A nanobody against a PemK/MazF family toxin of Clostridium botulinum

The covered surface of this type II toxin-antitoxin system toxin joins one face of a C-terminal helix to neighboring strands and loops. Hydrophobic side chains lie among charged and polar ones, and all three CDR loops of the nanobody binder reach them. The structures and binding outcomes described here are computed, with no affinity measurement behind them.

Target sequence: MADIKDIYIVRIYYEDKIEKAKNRPIIIINKNVTDKETSYTISEITSAKPKDPPRHFDKFKEPIVKWKEAGLDKMSFVKVNKLYKIPSNKLYKKIGVMTDEDFDKVINRIVKQHF

Starting nanobody, the first baseline: QVQLQESGGGLVQAGGSLRLSCAASGSDFFIFSSGWYRQAPGKEREFVAGITFVDRTNYADSVKGRFTISRDNAKNTVYLQMNSLKPEDTAVYYCAVLAVLEDASSGVELPPNNYWGQGTQVTVSS

Here is the predicted structure of the unmutated complex.
């Protein structure tokens, strides 16, 4: 059901923490369908703005310029330094679709960072 | 693993054309970008052209207007159309991709890596 550029809420569990699972928005970068399962390649979305002065990981935050159009409720960023595989049953709720312009920038930032 | 096979190289007269192909194969992978590099004898490998998953292209100044990179996502293949070839284009041409291997367990981080082909010789005679 989910497609590339969709923004979903997923639940993330931290095994070493007392806190309960946290809902987190993610961007779907790729959909992988096999005979046995459907899974997704994703990056996390955060509303935590880069600090001034910037922290080390702030350099990996790609802004989502048209965040309202994408269905987000505030200015948000893609954390382009890490990609994850998640199974389809971890997708909790679709909240929107990233614009082509913002998605192109996300892909280009991932490529630039690793090339 | 991602394995890359280049083809389409050969001998051509100056002013001629060649089309290189690079086919990617292997288990479950996703390509973020593909590119062509070249290396002439006694020189360092240099970037020629690149294309991303969202079809953003980039070219070395020395090939702009003569070379065109394209891709066919369904075939996991990238192409380099080389027109108006010059003797200084003589080199071994290498395909490279930035990809993640999607055959990992769910919940696991997918590190992108660079993969390289073995190269195909292009020779442009005067």
């Amino acid at each position: 059901m989910a497609d590339i550029k969709d923004i979903y809420i997923v639940r993330i569990y931290y095994e070493d923490k007392i806190e309960k699972a946290k809902n987190r928005p993610i961007i779907i970068i790729n959909k992988n369908v096999t005979d046995k399962e459907t899974s997704y390649t994703i990056s996390e979305i955060t509303s935590a703005k880069p600090k001034d002065p910037p922290r080390h990981f702030d350099k990996f935050k790609e802004p989502i310029v048209k965040w309202k159009e994408a269905g987000l409720d505030k200015m948000s960023f893609v954390k382009v330094n890490k990609l994850y595989k998640i199974p389809s049953n971890k997708l909790y709720k679709k909240i929107g679709v990233m614009t082509d312009e913002d998605f192109d920038k996300v892909i280009n930032r991932i490529v630039k960072q690793h090339f | 693993q991602v394995q890359l096979q280049e083809s389409g190289g050969g001998l051509v007269q100056a002013g001629g054309s060649l089309r290189l192909s690079c086919a990617a194969s292997g288990s479950d992978f996703f390509i973020f970008s593909s590119g062509w590099y070249r290396q002439a004898p006694g020189k360092e490998r240099e970037f020629v052209a690149g294309i991303t998953f969202v079809d953003r292209t980039n070219y070395a100044d020395s090939v702009k207007g003569r070379f065109t990179i394209s891709r066919d996502n369904a075939k996991n293949t990238v192409y380099l159309q080389m027109n108006s070839l010059k003797p200084e284009d003589t080199a071994v041409y290498y395909c490279a991709v930035l990809a993640v291997l999607e055959d990992a367990s769910s919940g696991v981080e997918l590190p992108p890596n660079n993969y390289w082909g073995q190269g195909t010789q292009v020779t442009v005679s005067s």

Numbering is sequential along each chain, without an antibody numbering scheme. Substitutions are always in the binder, and each step is compared with the baseline, the best design so far.

The first step, F30R with E109M, is strongly disfavored by the calculation. In the baseline, CDR1 residue F30 rests against target I29 and N30, and CDR3 residue E109 against target K82 and Y84. The variant has no reliable pose, and either charge change could be responsible.

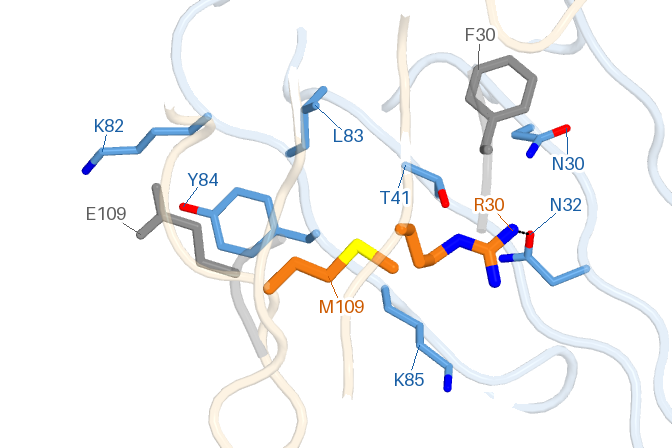
F30R and E109M near target N30, K82 and Y84, with old side chains gray, new ones orange and target residues blue. Throughout, dashed lines are the polar contacts of just the one model drawn; the text goes by what most predictions agree on, which may be fewer bonds.

With F32L in CDR1, predicted affinity increases. Phenylalanine touches target I29, L83 and I110, whereas leucine reaches only I110. The contacts do not explain the gain, though a smaller side chain may fit more easily. F32L enters the baseline.

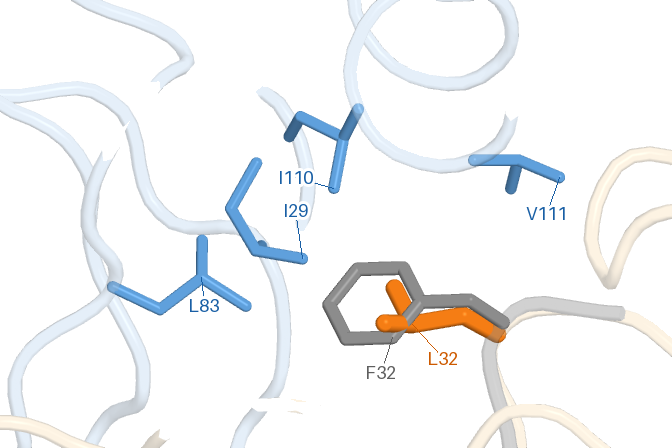
F32L beside target I29, L83 and I110.

L98Y in CDR3 gives a poorer predicted binder. Both side chains meet target V111 and H114, but binder N114 loses its hydrogen bond to the backbone of target H114. The larger ring may displace its neighbors, and leucine stays.

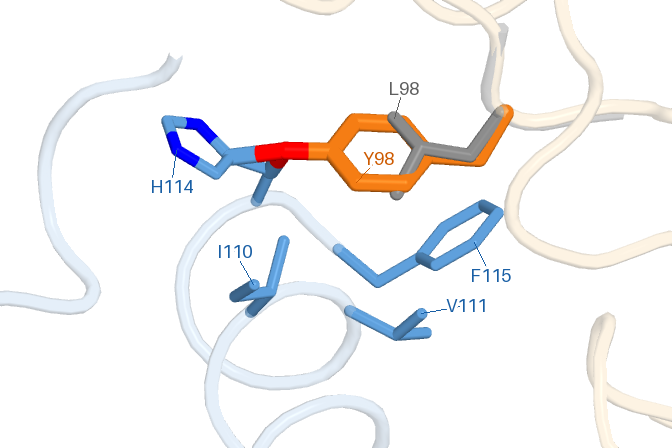
L98Y with target V111, H114 and F115.

Predicted binding is much weaker when F53V and V54W are combined in CDR2. F53 spans target I29, F103 and I107, of which valine retains only I107. Tryptophan at 54 keeps target F103 and D104 but exchanges I107 for K5 and D100. Both changes thin the cover over this hydrophobic patch, and neither is kept.

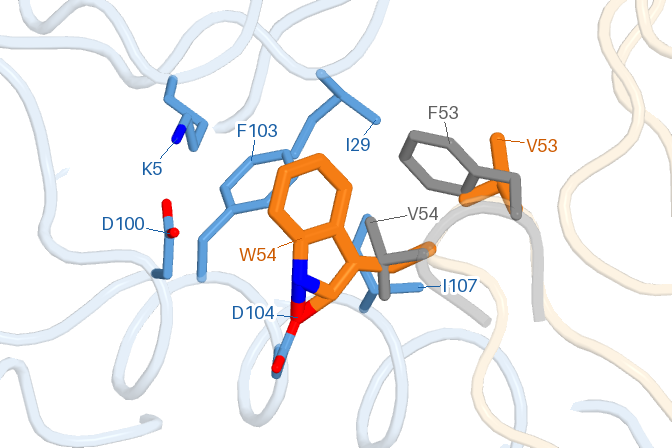
F53V and V54W among target K5, I29, D100, F103, D104 and I107.

F30L is predicted to be deleterious. Leucine still touches target N30 but not I29, and binder L32 loses target I110. The ring seems to supply reach that leucine lacks, so F30 remains.

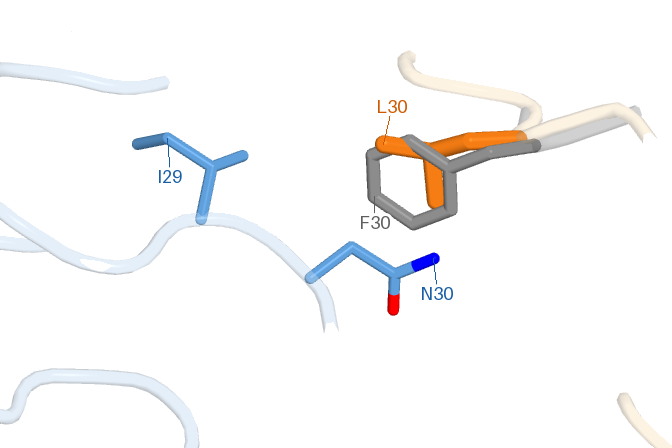
F30L next to target I29 and N30.

For T52A with L110F, predicted affinity decreases sharply, and the variant cannot be placed with confidence. CDR2 residue T52 only grazes target I107 and V111. CDR3 residue L110 nestles among target T41, L83, Y84 and K85 and forms a main-chain hydrogen bond with L83. A ring might crowd that site, but the paired change leaves this unproven.

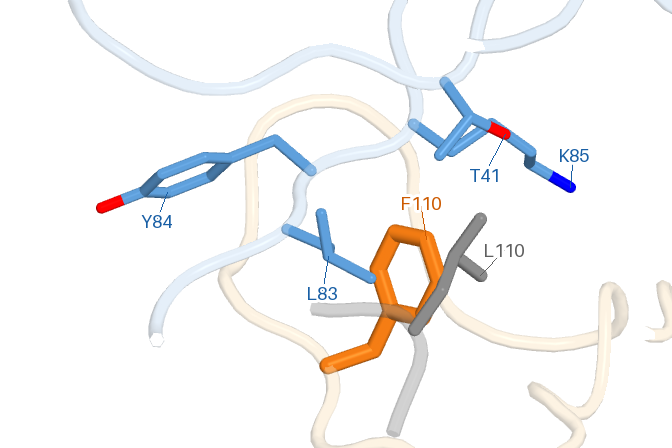
L110F with target T41, L83, Y84 and K85.

L98N yields a far poorer predicted binder, with no dependable pose. The baseline leucine lies against target V111 and H114, where a shorter, polar amide would probably pay to shed water while offering less nonpolar surface.

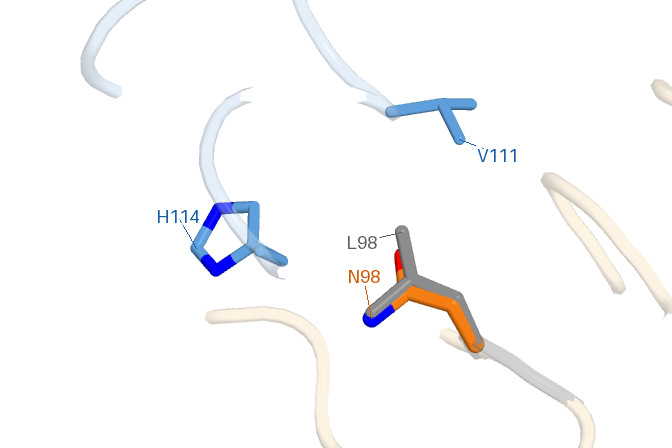
L98N near target V111 and H114, with the variant laid onto the earlier design's pose.

E102L with S106L, both in CDR3, is predicted to be neutral. Position 102 gives up hydrogen bonds to target N30 and T41 but still touches N32 and bonds to K85 through its backbone. Position 106 stays against target P87, and binder D28 gains target T34. The lost bonds are either dispensable or compensated, and the baseline stands.

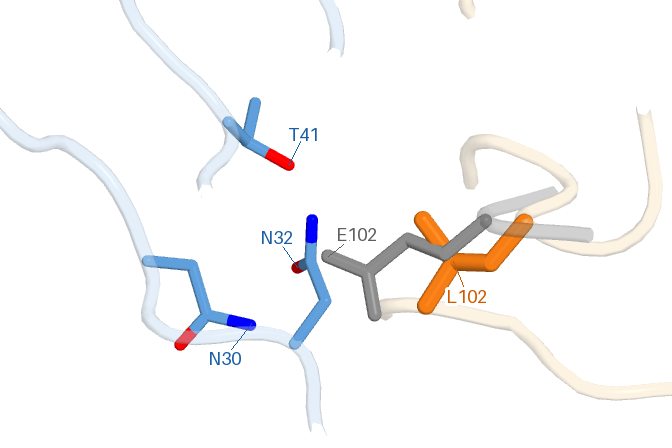
E102L beside target N30, N32 and T41.

Predicted binding is weaker with S33D in CDR1. Aspartate meets target V111 as serine does, while binder N114 loses its bond to the backbone of target H114. A carboxylate is plausibly a poor neighbor for this nonpolar side chain, and it is not retained.

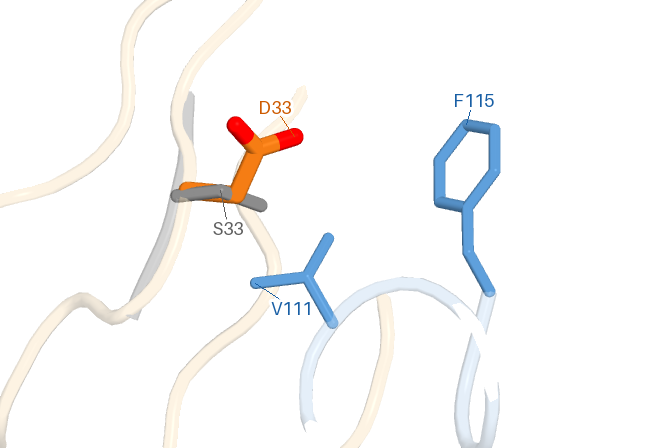
S33D with target V111 and F115.

R56Q in CDR2 leaves predicted affinity about the same. Arginine forms a salt bridge with target D104 and leans on N108, while glutamine touches D104 and hydrogen-bonds to N108. One polar interaction appears to replace another, and the baseline keeps arginine.

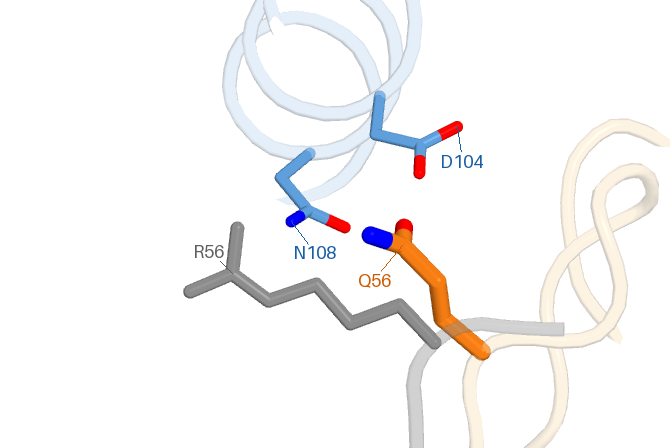
R56Q facing target D104 and N108.

G107I in CDR3 is strongly disfavored by the calculation, leaving no trustworthy pose. The glycine pairs with target K85 backbone to backbone. A bulky, beta-branched residue may lack the room or conformational freedom to do so.

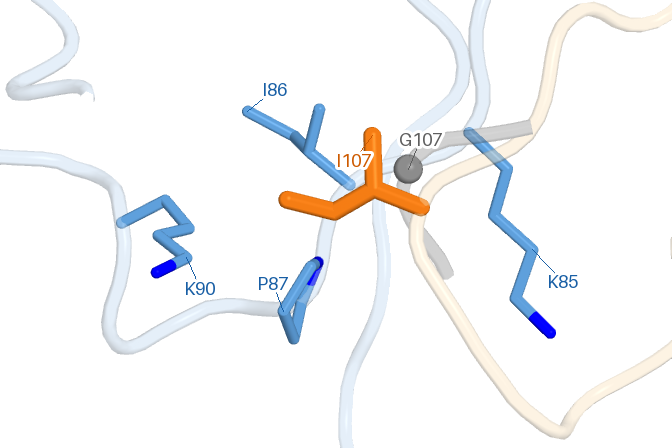
G107I near target K85, I86, P87 and K90.

S33G with E102F makes a better predicted binder. Serine sits against target V111, whereas glycine only brushes V111 and F115. Phenylalanine at 102 drops the hydrogen bonds to target N30 and T41, keeping the N32 contact and the backbone bond to K85, and binder L32 loses target I110. The contacts neither explain the gain nor divide the credit. Both substitutions join the baseline.

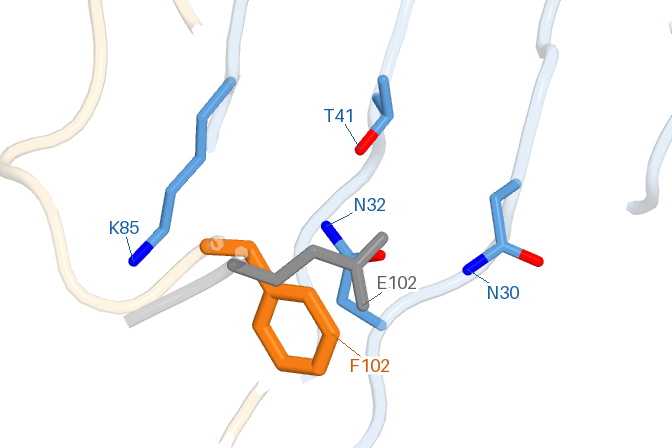
E102F with target N30, N32, T41 and K85.

Under F30V with G33V, predicted affinity decreases greatly and no convincing pose emerges. F30 now covers target I29, N30 and T41, which valine is probably too short to span. Valine at 33 may also add unwelcome bulk beside target V111 and F115. The two effects cannot be separated.

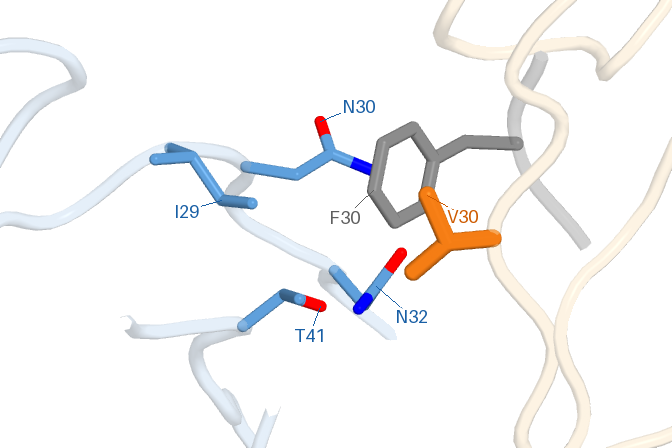
F30V beside target I29, N30, N32 and T41.

N114V in CDR3 is predicted to be beneficial. Asparagine bonds to the backbone of target H114 and touches F115. Valine forgoes the bond and lies against both residues, while binder framework residue Y37 also reaches F115. Nonpolar enclosure of this terminal phenylalanine seems worth more than the hydrogen bond, and V114 is carried forward.

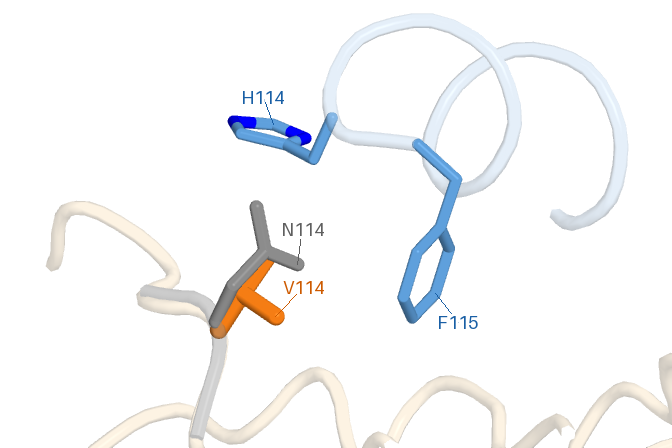
N114V with target H114 and F115.

F102Y with E109W is a far poorer predicted binder, whose placement is uncertain. In the baseline, F102 rests on target N32 and T34, and E109 lies along target Y84 and forms a salt bridge with K82. Tryptophan cannot supply that charge, though this pair alone does not establish the cause.

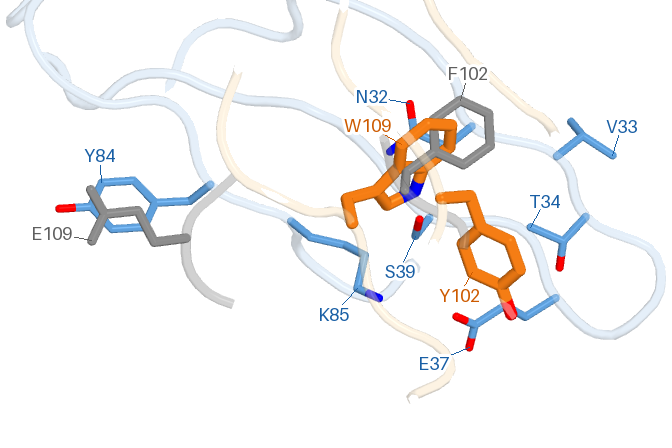
F102Y and E109W near target N32, T34, Y84 and K85, with the variant laid onto the earlier design's pose.

Predicted binding is much weaker with V54D. Valine contacts target F103, D104 and I107, whereas aspartate brings a negative charge close to D104. Repulsion and lost hydrophobic contact probably both contribute. The pose shifts, and a new salt bridge from binder D28 to target K85 comes at the expense of contacts with target T34, I107 and F115. Valine stays.

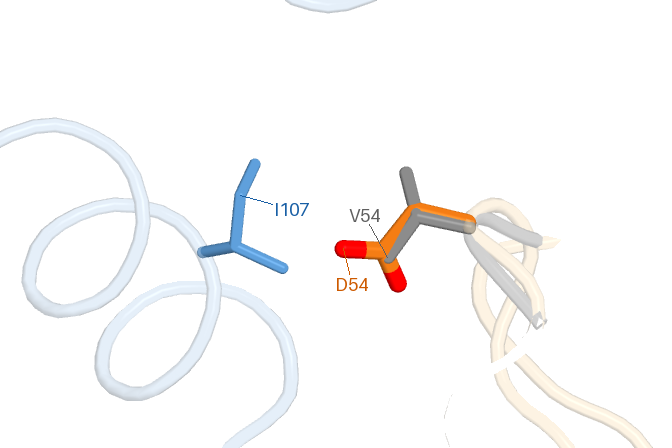
V54D near target I107, with the old binder laid onto the new pose.

F102Y alone is predicted to be neutral. Tyrosine keeps target N32 and trades the T34 contact for hydrogen bonds to N30 and T41. Binder D28 moves from target T34 to a bond with N32, while binder S106 loses its bonds to target K85. The baseline is unchanged, and this tolerance points to E109W as the main liability in the earlier pair.

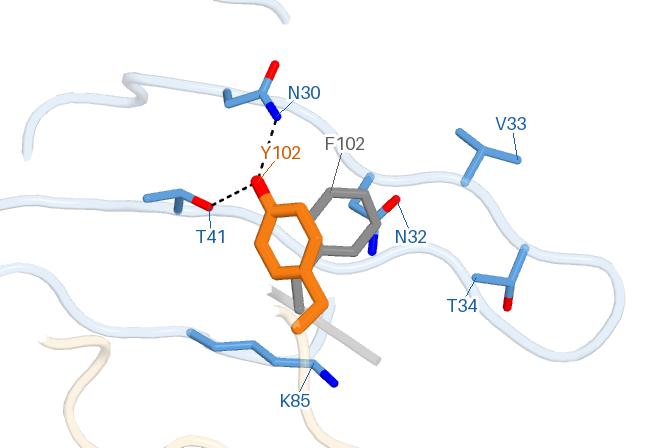
F102Y among target N30, N32, T34, T41 and K85.

F53V with L110M is predicted to be severely deleterious. Valine again loses target I29 and F103. Methionine preserves the main-chain bond to target L83 and still meets Y84 and K85, but gives up side-chain contact with T41 and L83. Binder D28 also loses target T34, and binder S106 its bonds to K85. Either substitution could account for the decline, and neither is adopted.

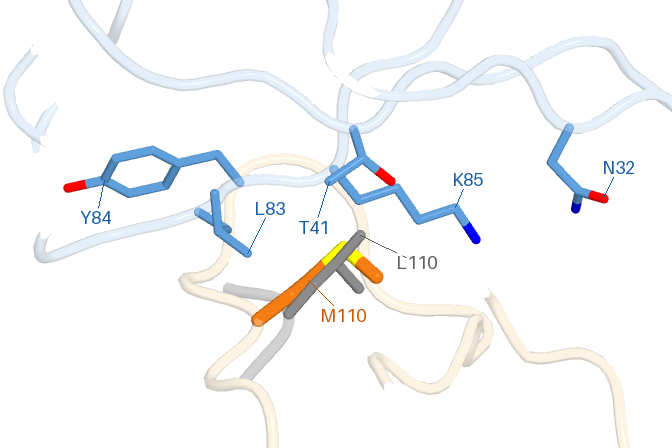
L110M with target T41, L83, Y84 and K85.

The best design overall carries F32L, S33G, E102F and N114V. Its modelled interface is confident, and it is a far better predicted binder than the start.

Final sequence: QVQLQESGGGLVQAGGSLRLSCAASGSDFFILGSGWYRQAPGKEREFVAGITFVDRTNYADSVKGRFTISRDNAKNTVYLQMNSLKPEDTAVYYCAVLAVLFDASSGVELPPNVYWGQGTQVTVSS

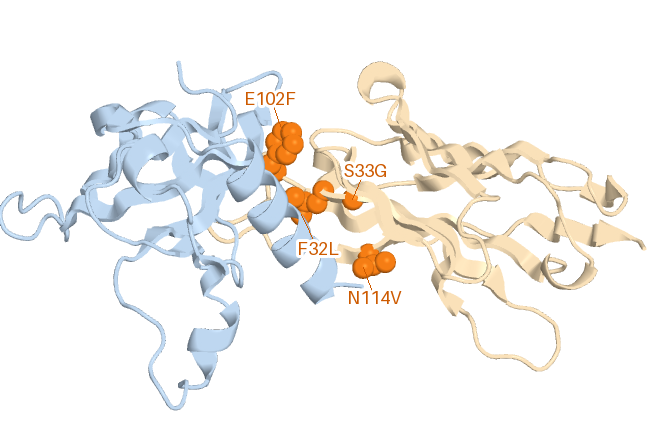
The whole final complex, with the target pale blue, the binder pale orange and side chains that differ from the start as orange spheres.

The predictions favor hydrophobic side chains of well-matched size along the target helix. Binder F53 and V54 cover target F103 and I107, while binder L98 and V114 gather around target H114 and F115. An acid at binder position 54 is disfavored, as are tyrosine and asparagine at 98. In CDR1, the calculation prefers phenylalanine over leucine at 30, against target I29, and the reverse at 32. Position 33 appears best kept small and uncharged.

Along target K82 to K85, the predictions favor preserving the CDR3 main-chain pairing, with glycine at binder position 107. The acid at binder 109 and leucine at 110 also seem worth keeping, although both are changed only in pairs. Binder positions 56 and 102 allow more freedom, accepting arginine or glutamine and phenylalanine or tyrosine respectively. On this surface, an added hydrogen bond alone is no assurance of stronger predicted binding.